# Nanobody variants against an Acinetobacter DUF4156 domain-containing protein

Target, the DUF4156 domain-containing protein from Acinetobacter: MKIGLLFGMFASCTLMACQSVPSTPAQQVDVTKSLGLKQCEGDDPKVRLQQLKEQLQQAGIEVYDEALGHDGLVHITVCGASTGQTAIFTISATQLGAAQGLGYQLTPAP

Starting nanobody, numbered sequentially along the chain: EVQLVESGGGLVQPGGSLRLSCAASGFSVSKVATGWFRQAPGQEREFVALIIKLRGFTDYSDSAKGRFTISRDNAKNTVYLQMNSLKPEDTGVYFCAATDWHWNPYNEDNYDYWGQGTQVTVSS

This is the structural model for those sequences.
Amino acid sequence: MKIGLLFGMFASCTLMACQSVPSTPAQQVDVTKSLGLKQCEGDDPKVRLQQLKEQLQQAGIEVYDEALGHDGLVHITVCGASTGQTAIFTISATQLGAAQGLGYQLTPAP
Amino acid sequence: EVQLVESGGGLVQPGGSLRLSCAASGFSVSKVATGWFRQAPGQEREFVALIIKLRGFTDYSDSAKGRFTISRDNAKNTVYLQMNSLKPEDTGVYFCAATDWHWNPYNEDNYDYWGQGTQVTVSS
């Protein structure tokens, strides 16, 4: 009389509970650096802003937002003097040290 | 061609509400600072509210705090000023303004683009 081999593989699919980890927004900081532009030289501050953004990105720093600003100092109105114009970038707080190594400083909140 | 067009002004009784709209074209409102300013007859134009690009920070004049709310709708490319609990002293022409620059956004002289204004009149 025939004995059939019953391979009963119980596929025990243990349901690993998919824990949805709450998404915590990455903490962000604003950092600033002078554009290094001088009065009367015809430079486009938006072009310089993009150049500085690219330098951050090449260093592996993720840029979430960007803006043009001013250092808040009085500059004499004369050709060759600083424009006082700055770049402002929003980056991850974990990359602040890397940005500071590239000459950026924390921007106070407005 | 950059344009700002205000709308939503009108006549309202004291204690009433209005919602002003500032529709932008030629740029994205998410990429600029936007301010609301107002001018009563015979008065200098004064700051009312601002929203800046960086993280959407908002601030208000002392007279607007607690009554007015500025907001930005990027999908409609429009900035709003919700004005509640309106008073006769809120009467004036309301202007929206925009700039790429994020320093001293309370000062009207730092804004590059201006709308034509919308009249708000608060009287019984």

All structures and outcomes here were computed rather than measured, and real binding may differ.

## 1. D100R

The first swap reversed the charge of D100 in the binder's CDR3. The starting design had no reliable placement on the target, so its contacts were unknown. Compared with this parent sequence, the mutant was predicted to bind more weakly. It could not be placed reliably either, and was dropped.

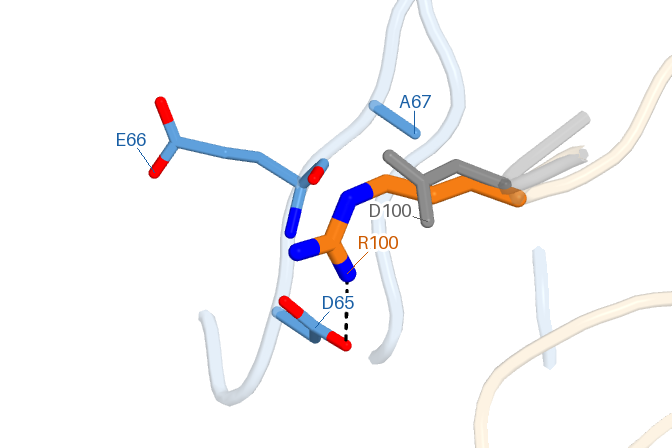
D100R near target D65, E66 and A67, with the old binder laid onto the new pose (old side chain gray, new one orange, target residues blue). In every panel, a dashed line is a polar contact in that particular model; some don't hold up in repeat predictions, and the text doesn't count them.

## 2. F57L

Leucine replaced the binder's aromatic F57 in CDR2, whose partners were unknown. Against the target, the F57L form was predicted to perform worse than the parent sequence. Its position remained uncertain, so no contact explained the decline.

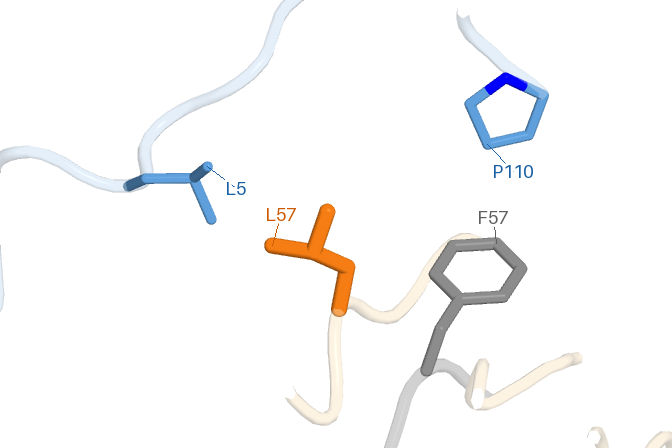
F57L with target L5 and P110.

## 3. H102A

This swap removed the imidazole ring of H102, a CDR3 residue with no assignable contacts. Modelled engagement of the target waned. No dependable complex emerged to show what the ring had contributed.

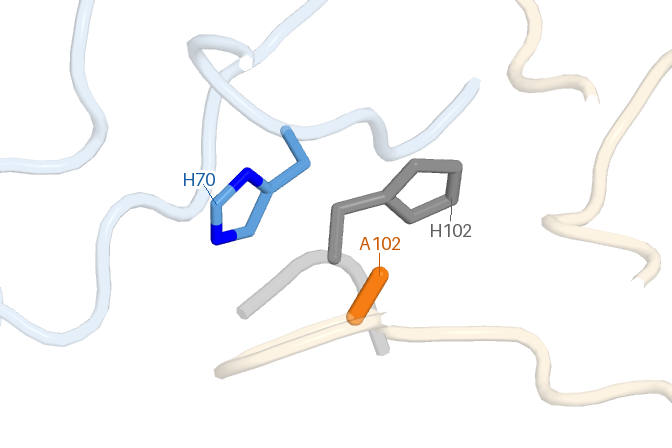
H102A near target H70, with the old binder laid onto the new pose.

## 4. R55N/W103S

The binder's R55 in CDR2 and W103 in CDR3, both without known partners, became smaller polar residues. Scoring R55N/W103S suggested poorer binding. The binding mode stayed unresolved, and neither swap could be blamed alone.

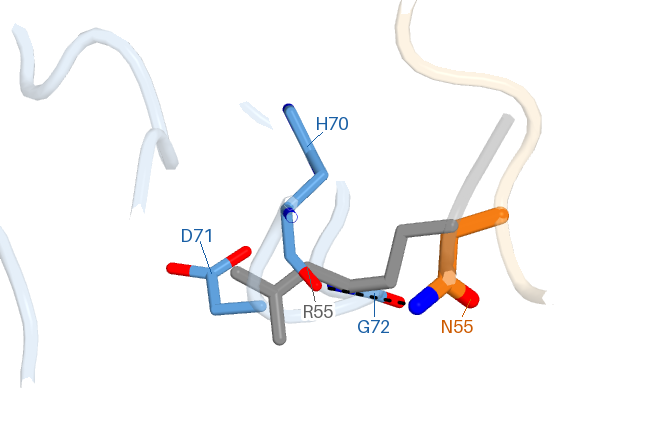
R55N near target H70, D71 and G72, with the old binder laid onto the new pose.

## 5. L54Y

L54 in CDR2, its contacts also undefined, became a larger, aromatic tyrosine. With this swap, predicted binding went down. The structure was too uncertain to supply a reason.

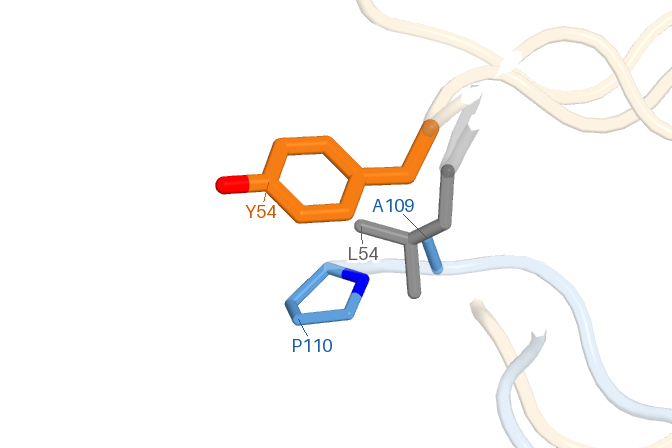
L54Y near target A109 and P110, with the old binder laid onto the new pose.

## 6. K53S/L54D

Two swaps made CDR2 more negative by removing a lysine and adding an aspartate. Neither old residue had established contacts. Relative to the parent sequence, the mutant was expected to bind more weakly. Without a trustworthy pose, the effects of charge and lost hydrophobic surface could not be separated.

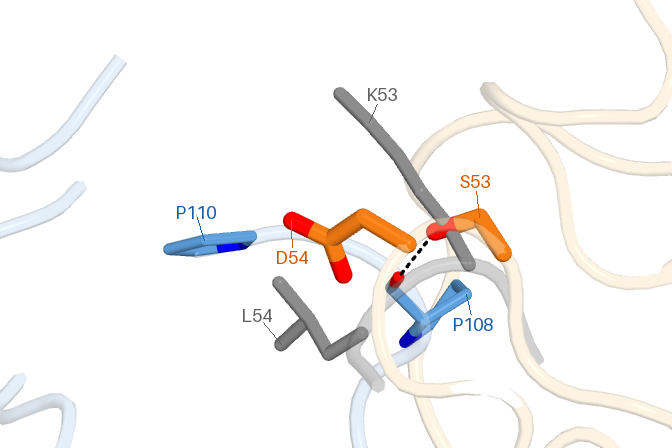
K53S/L54D near target P108 and P110, with the old binder laid onto the new pose.

## 7. R55Y/W103N

The binder's R55 and W103, still without defined partners, became tyrosine and asparagine. This form performed worse against the target in the prediction, and its uncertain placement offered no explanation. The starting design remained the parent sequence.

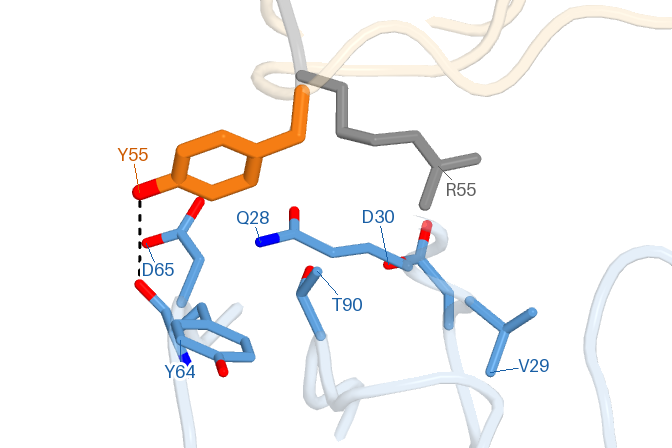
R55Y with target Q28, V29, D30, Y64, D65 and T90.

## 8. W103Y

Here W103 in CDR3, with its contacts unknown, was swapped alone for a smaller aromatic residue. Predicted engagement of the target intensified, and the mutant became the parent sequence.

The complex now had a defined pose, with the binder's Y103 resting against target H70 on a strand and G72 in a loop. A single six-membered ring may have fitted there better than the bulkier indole. Serine and asparagine had offered no ring, although both had been tried only alongside swaps at position 55.

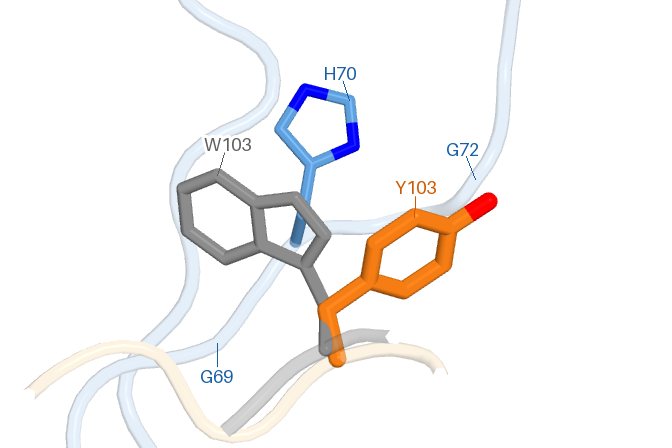
W103Y with target G69, H70 and G72.

## 9. Y103T/P105W

This mutant changed two CDR3 residues: Y103, which lay against target H70 and G72, and P105, which touched target P110 at the end of the chain. Scoring the pair suggested much poorer binding. The defined pose was lost. Removal of the ring at 103, crowding by tryptophan at 105, or both could have been responsible.

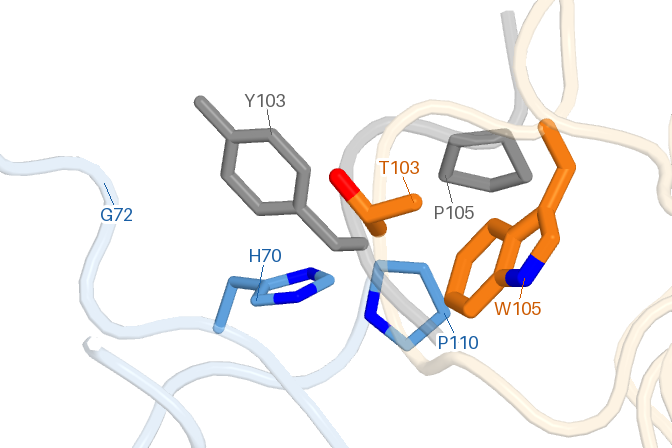
Y103T/P105W with target H70, G72 and P110.

## 10. P105L

The binder's P105, in contact with target P110, became leucine. Predicted binding went up, and the parent sequence now carried W103Y/P105L.

L105 kept the contact with target P110, and the binder's Y106 now joined it there. Replacing the rigid proline may have let CDR3 settle so that the tyrosine could reach the target's proline, a favorable partner for aromatic rings.

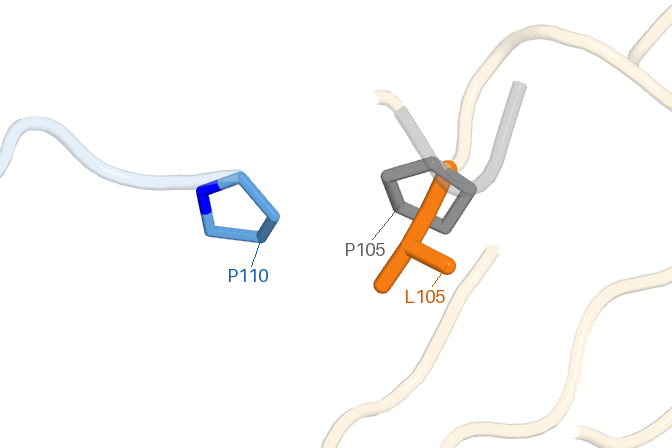
P105L with target P110.

## 11. R55N/L105V

The binder's R55, which formed a salt bridge with target D30 and leaned on T90, both on strands, became asparagine. L105, against target P110, became valine. Versus the parent sequence, the mutant was predicted to bind far more weakly.

It no longer had a reliable placement. A short, neutral asparagine could not preserve the salt bridge, which was a plausible cause, but the shorter, branched valine might also have disturbed CDR3.

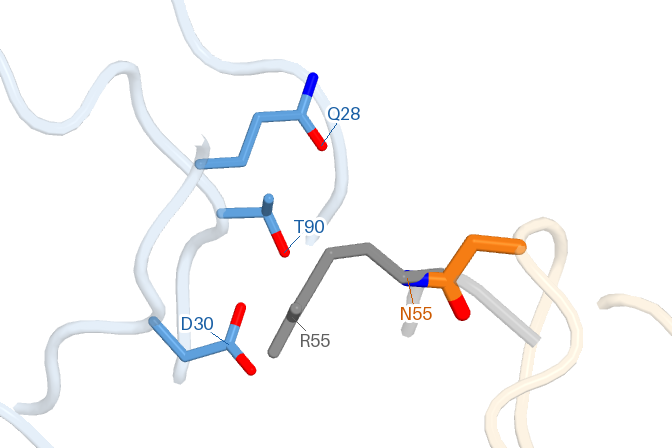
R55N near target Q28, D30 and T90, with the variant laid onto the earlier design's pose.

## 12. N104I

N104 in CDR3, which only grazed target P110, became isoleucine. Against the target, the N104I form was computed to perform far worse than the parent sequence.

I104 made no consistent contact with the target. Losing so faint a touch hardly explained so large a decline. Asparagine may instead have supported the loop's shape, since it can form local hydrogen bonds and adopt backbone angles that isoleucine tolerates poorly.

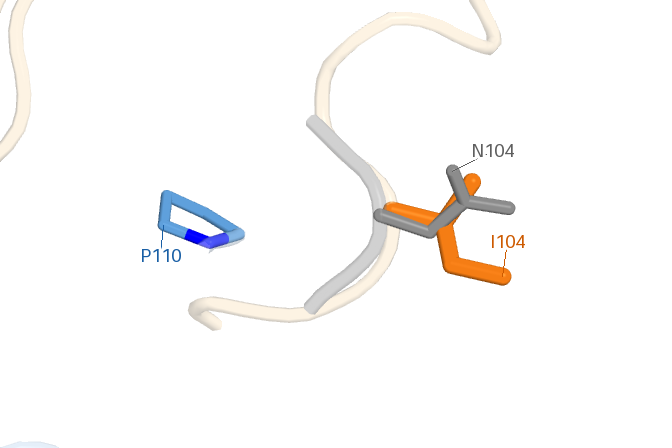
N104I with target P110.

## 13. D100R/W101I

In CDR3, arginine replaced D100, which had formed a salt bridge with K46 on a target helix. Isoleucine replaced W101, which had nestled against target P45, L68, G69 and Q85. Modelled engagement waned sharply.

The mutant could not be placed with confidence. Arginine may have been repelled by target K46, and isoleucine probably could not cover the indole's broad patch. D100R alone had been unfavorable in the starting design, but its share of this loss was unknown.

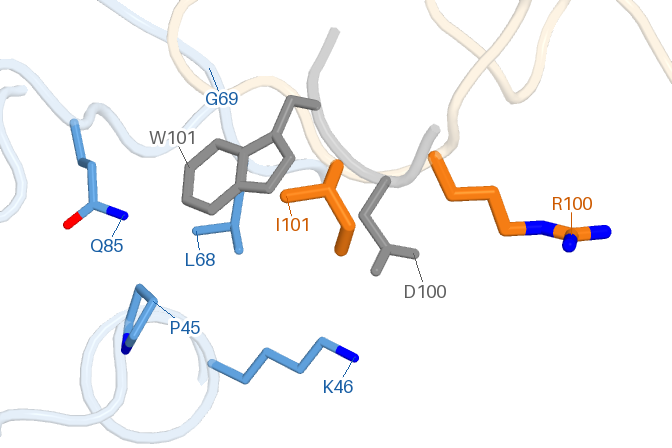
D100R/W101I with target P45, K46, L68, G69 and Q85.

## 14. D100I/Y103F

The binder's D100, paired with target K46, became isoleucine, while Y103, against target H70 and G72, lost its hydroxyl. Scoring D100I/Y103F suggested better binding, and both swaps entered the parent sequence.

F103 kept the same partners, suggesting that the ring was sufficient for those contacts. I100 gave up the salt bridge and only brushed target K46 and L68, while the binder's R55 gained a contact with target Q28. This mutant alone could not show which swap had helped.

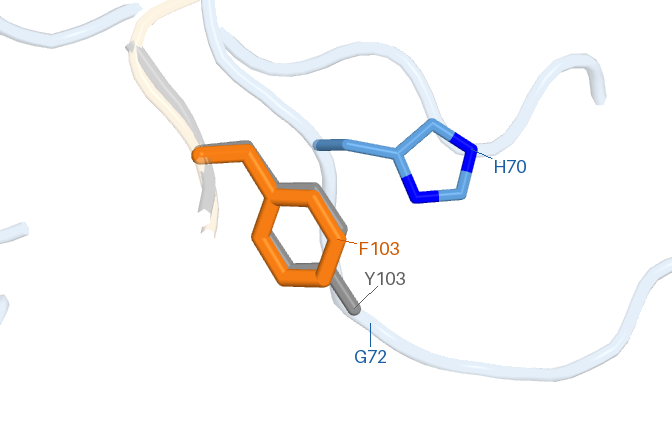
Y103F with target H70 and G72.

## 15. K53R

K53 in CDR2 became arginine. The lysine had formed a salt bridge with target D65 and a hydrogen bond to the backbone of E66 on the same strand. With this swap, predicted binding went down, so lysine was kept.

R53 preserved both interactions and added packing against those residues. The binder's I100 settled onto target L68, but R55 lost target Q28. The larger guanidinium group may have shifted CDR2 unfavorably, though the contacts did not clearly account for the result.

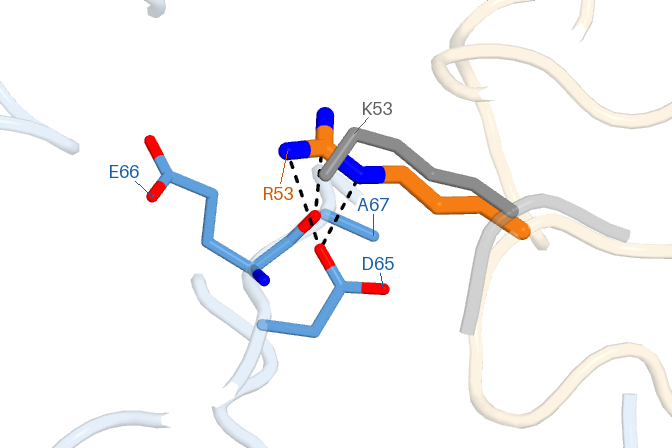
K53R with target D65, E66 and A67.

## 16. I100D

The binder's I100, in light contact with target K46 and L68, was returned to aspartate. Compared with the parent sequence, the mutant was predicted to bind more weakly, and isoleucine stayed.

The salt bridge to target K46 returned and the binder's K53 gained packing against target D65, but R55 again lost target Q28. This single swap showed that isoleucine was favored over aspartate with F103 present. Perhaps the salt bridge did not repay the cost of stripping water from a charge near target L68, a cost arginine could also have faced.

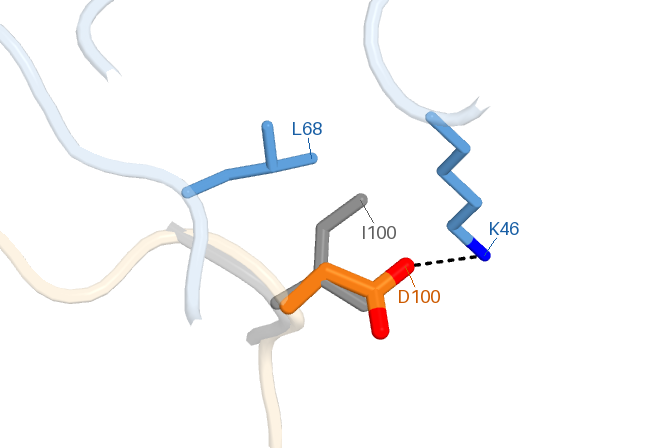
I100D with target K46 and L68.

## The best design and what the predictions favored

Mutant 14 ranked highest, far above the start, and its predicted interface was moderately confident. It differed from the start by D100I/W103F/P105L.

Final sequence: EVQLVESGGGLVQPGGSLRLSCAASGFSVSKVATGWFRQAPGQEREFVALIIKLRGFTDYSDSAKGRFTISRDNAKNTVYLQMNSLKPEDTGVYFCAATIWHFNLYNEDNYDYWGQGTQVTVSS

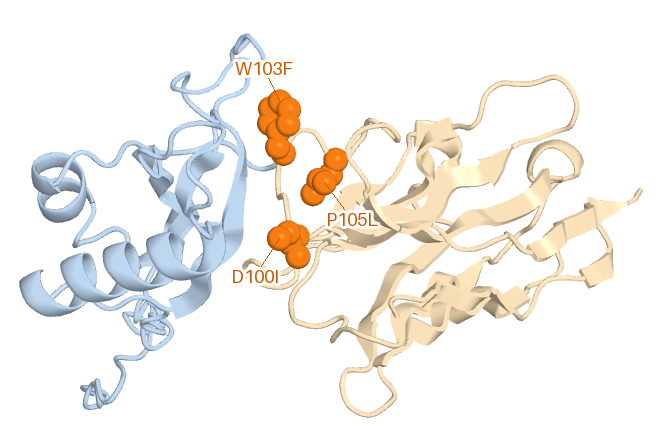
The whole final complex, with the target pale blue, the binder pale orange and side chains that differ from the start as orange spheres.

In CDR2, the predictions favored two positive residues flanking a hydrophobic one. K53 paired with target D65 and did better than arginine. L54 lay against target D65, E66, A67 and I88. R55 paired with target D30 and touched Q28 and T90, although it was never swapped alone.

In CDR3, they favored a broad aromatic W101 across target P45, L68, G69 and Q85, and a single aromatic ring at 103 against target H70 and G72. Between them, H102 touched target A67 and made a backbone-to-backbone hydrogen bond with L68. Nonpolar isoleucine at 100 and leucine at 105 were preferred, with asparagine retained at 104. The binder's I52, F57 and Y106 supplied hydrophobic and aromatic surfaces around target P110.

The predictions argued against aspartate or arginine at binder position 100, tryptophan at 103 and isoleucine at 104. On weaker evidence, from paired swaps or uncertain poses, they also disfavored replacing L54 or R55 and shrinking F57, W101 or H102.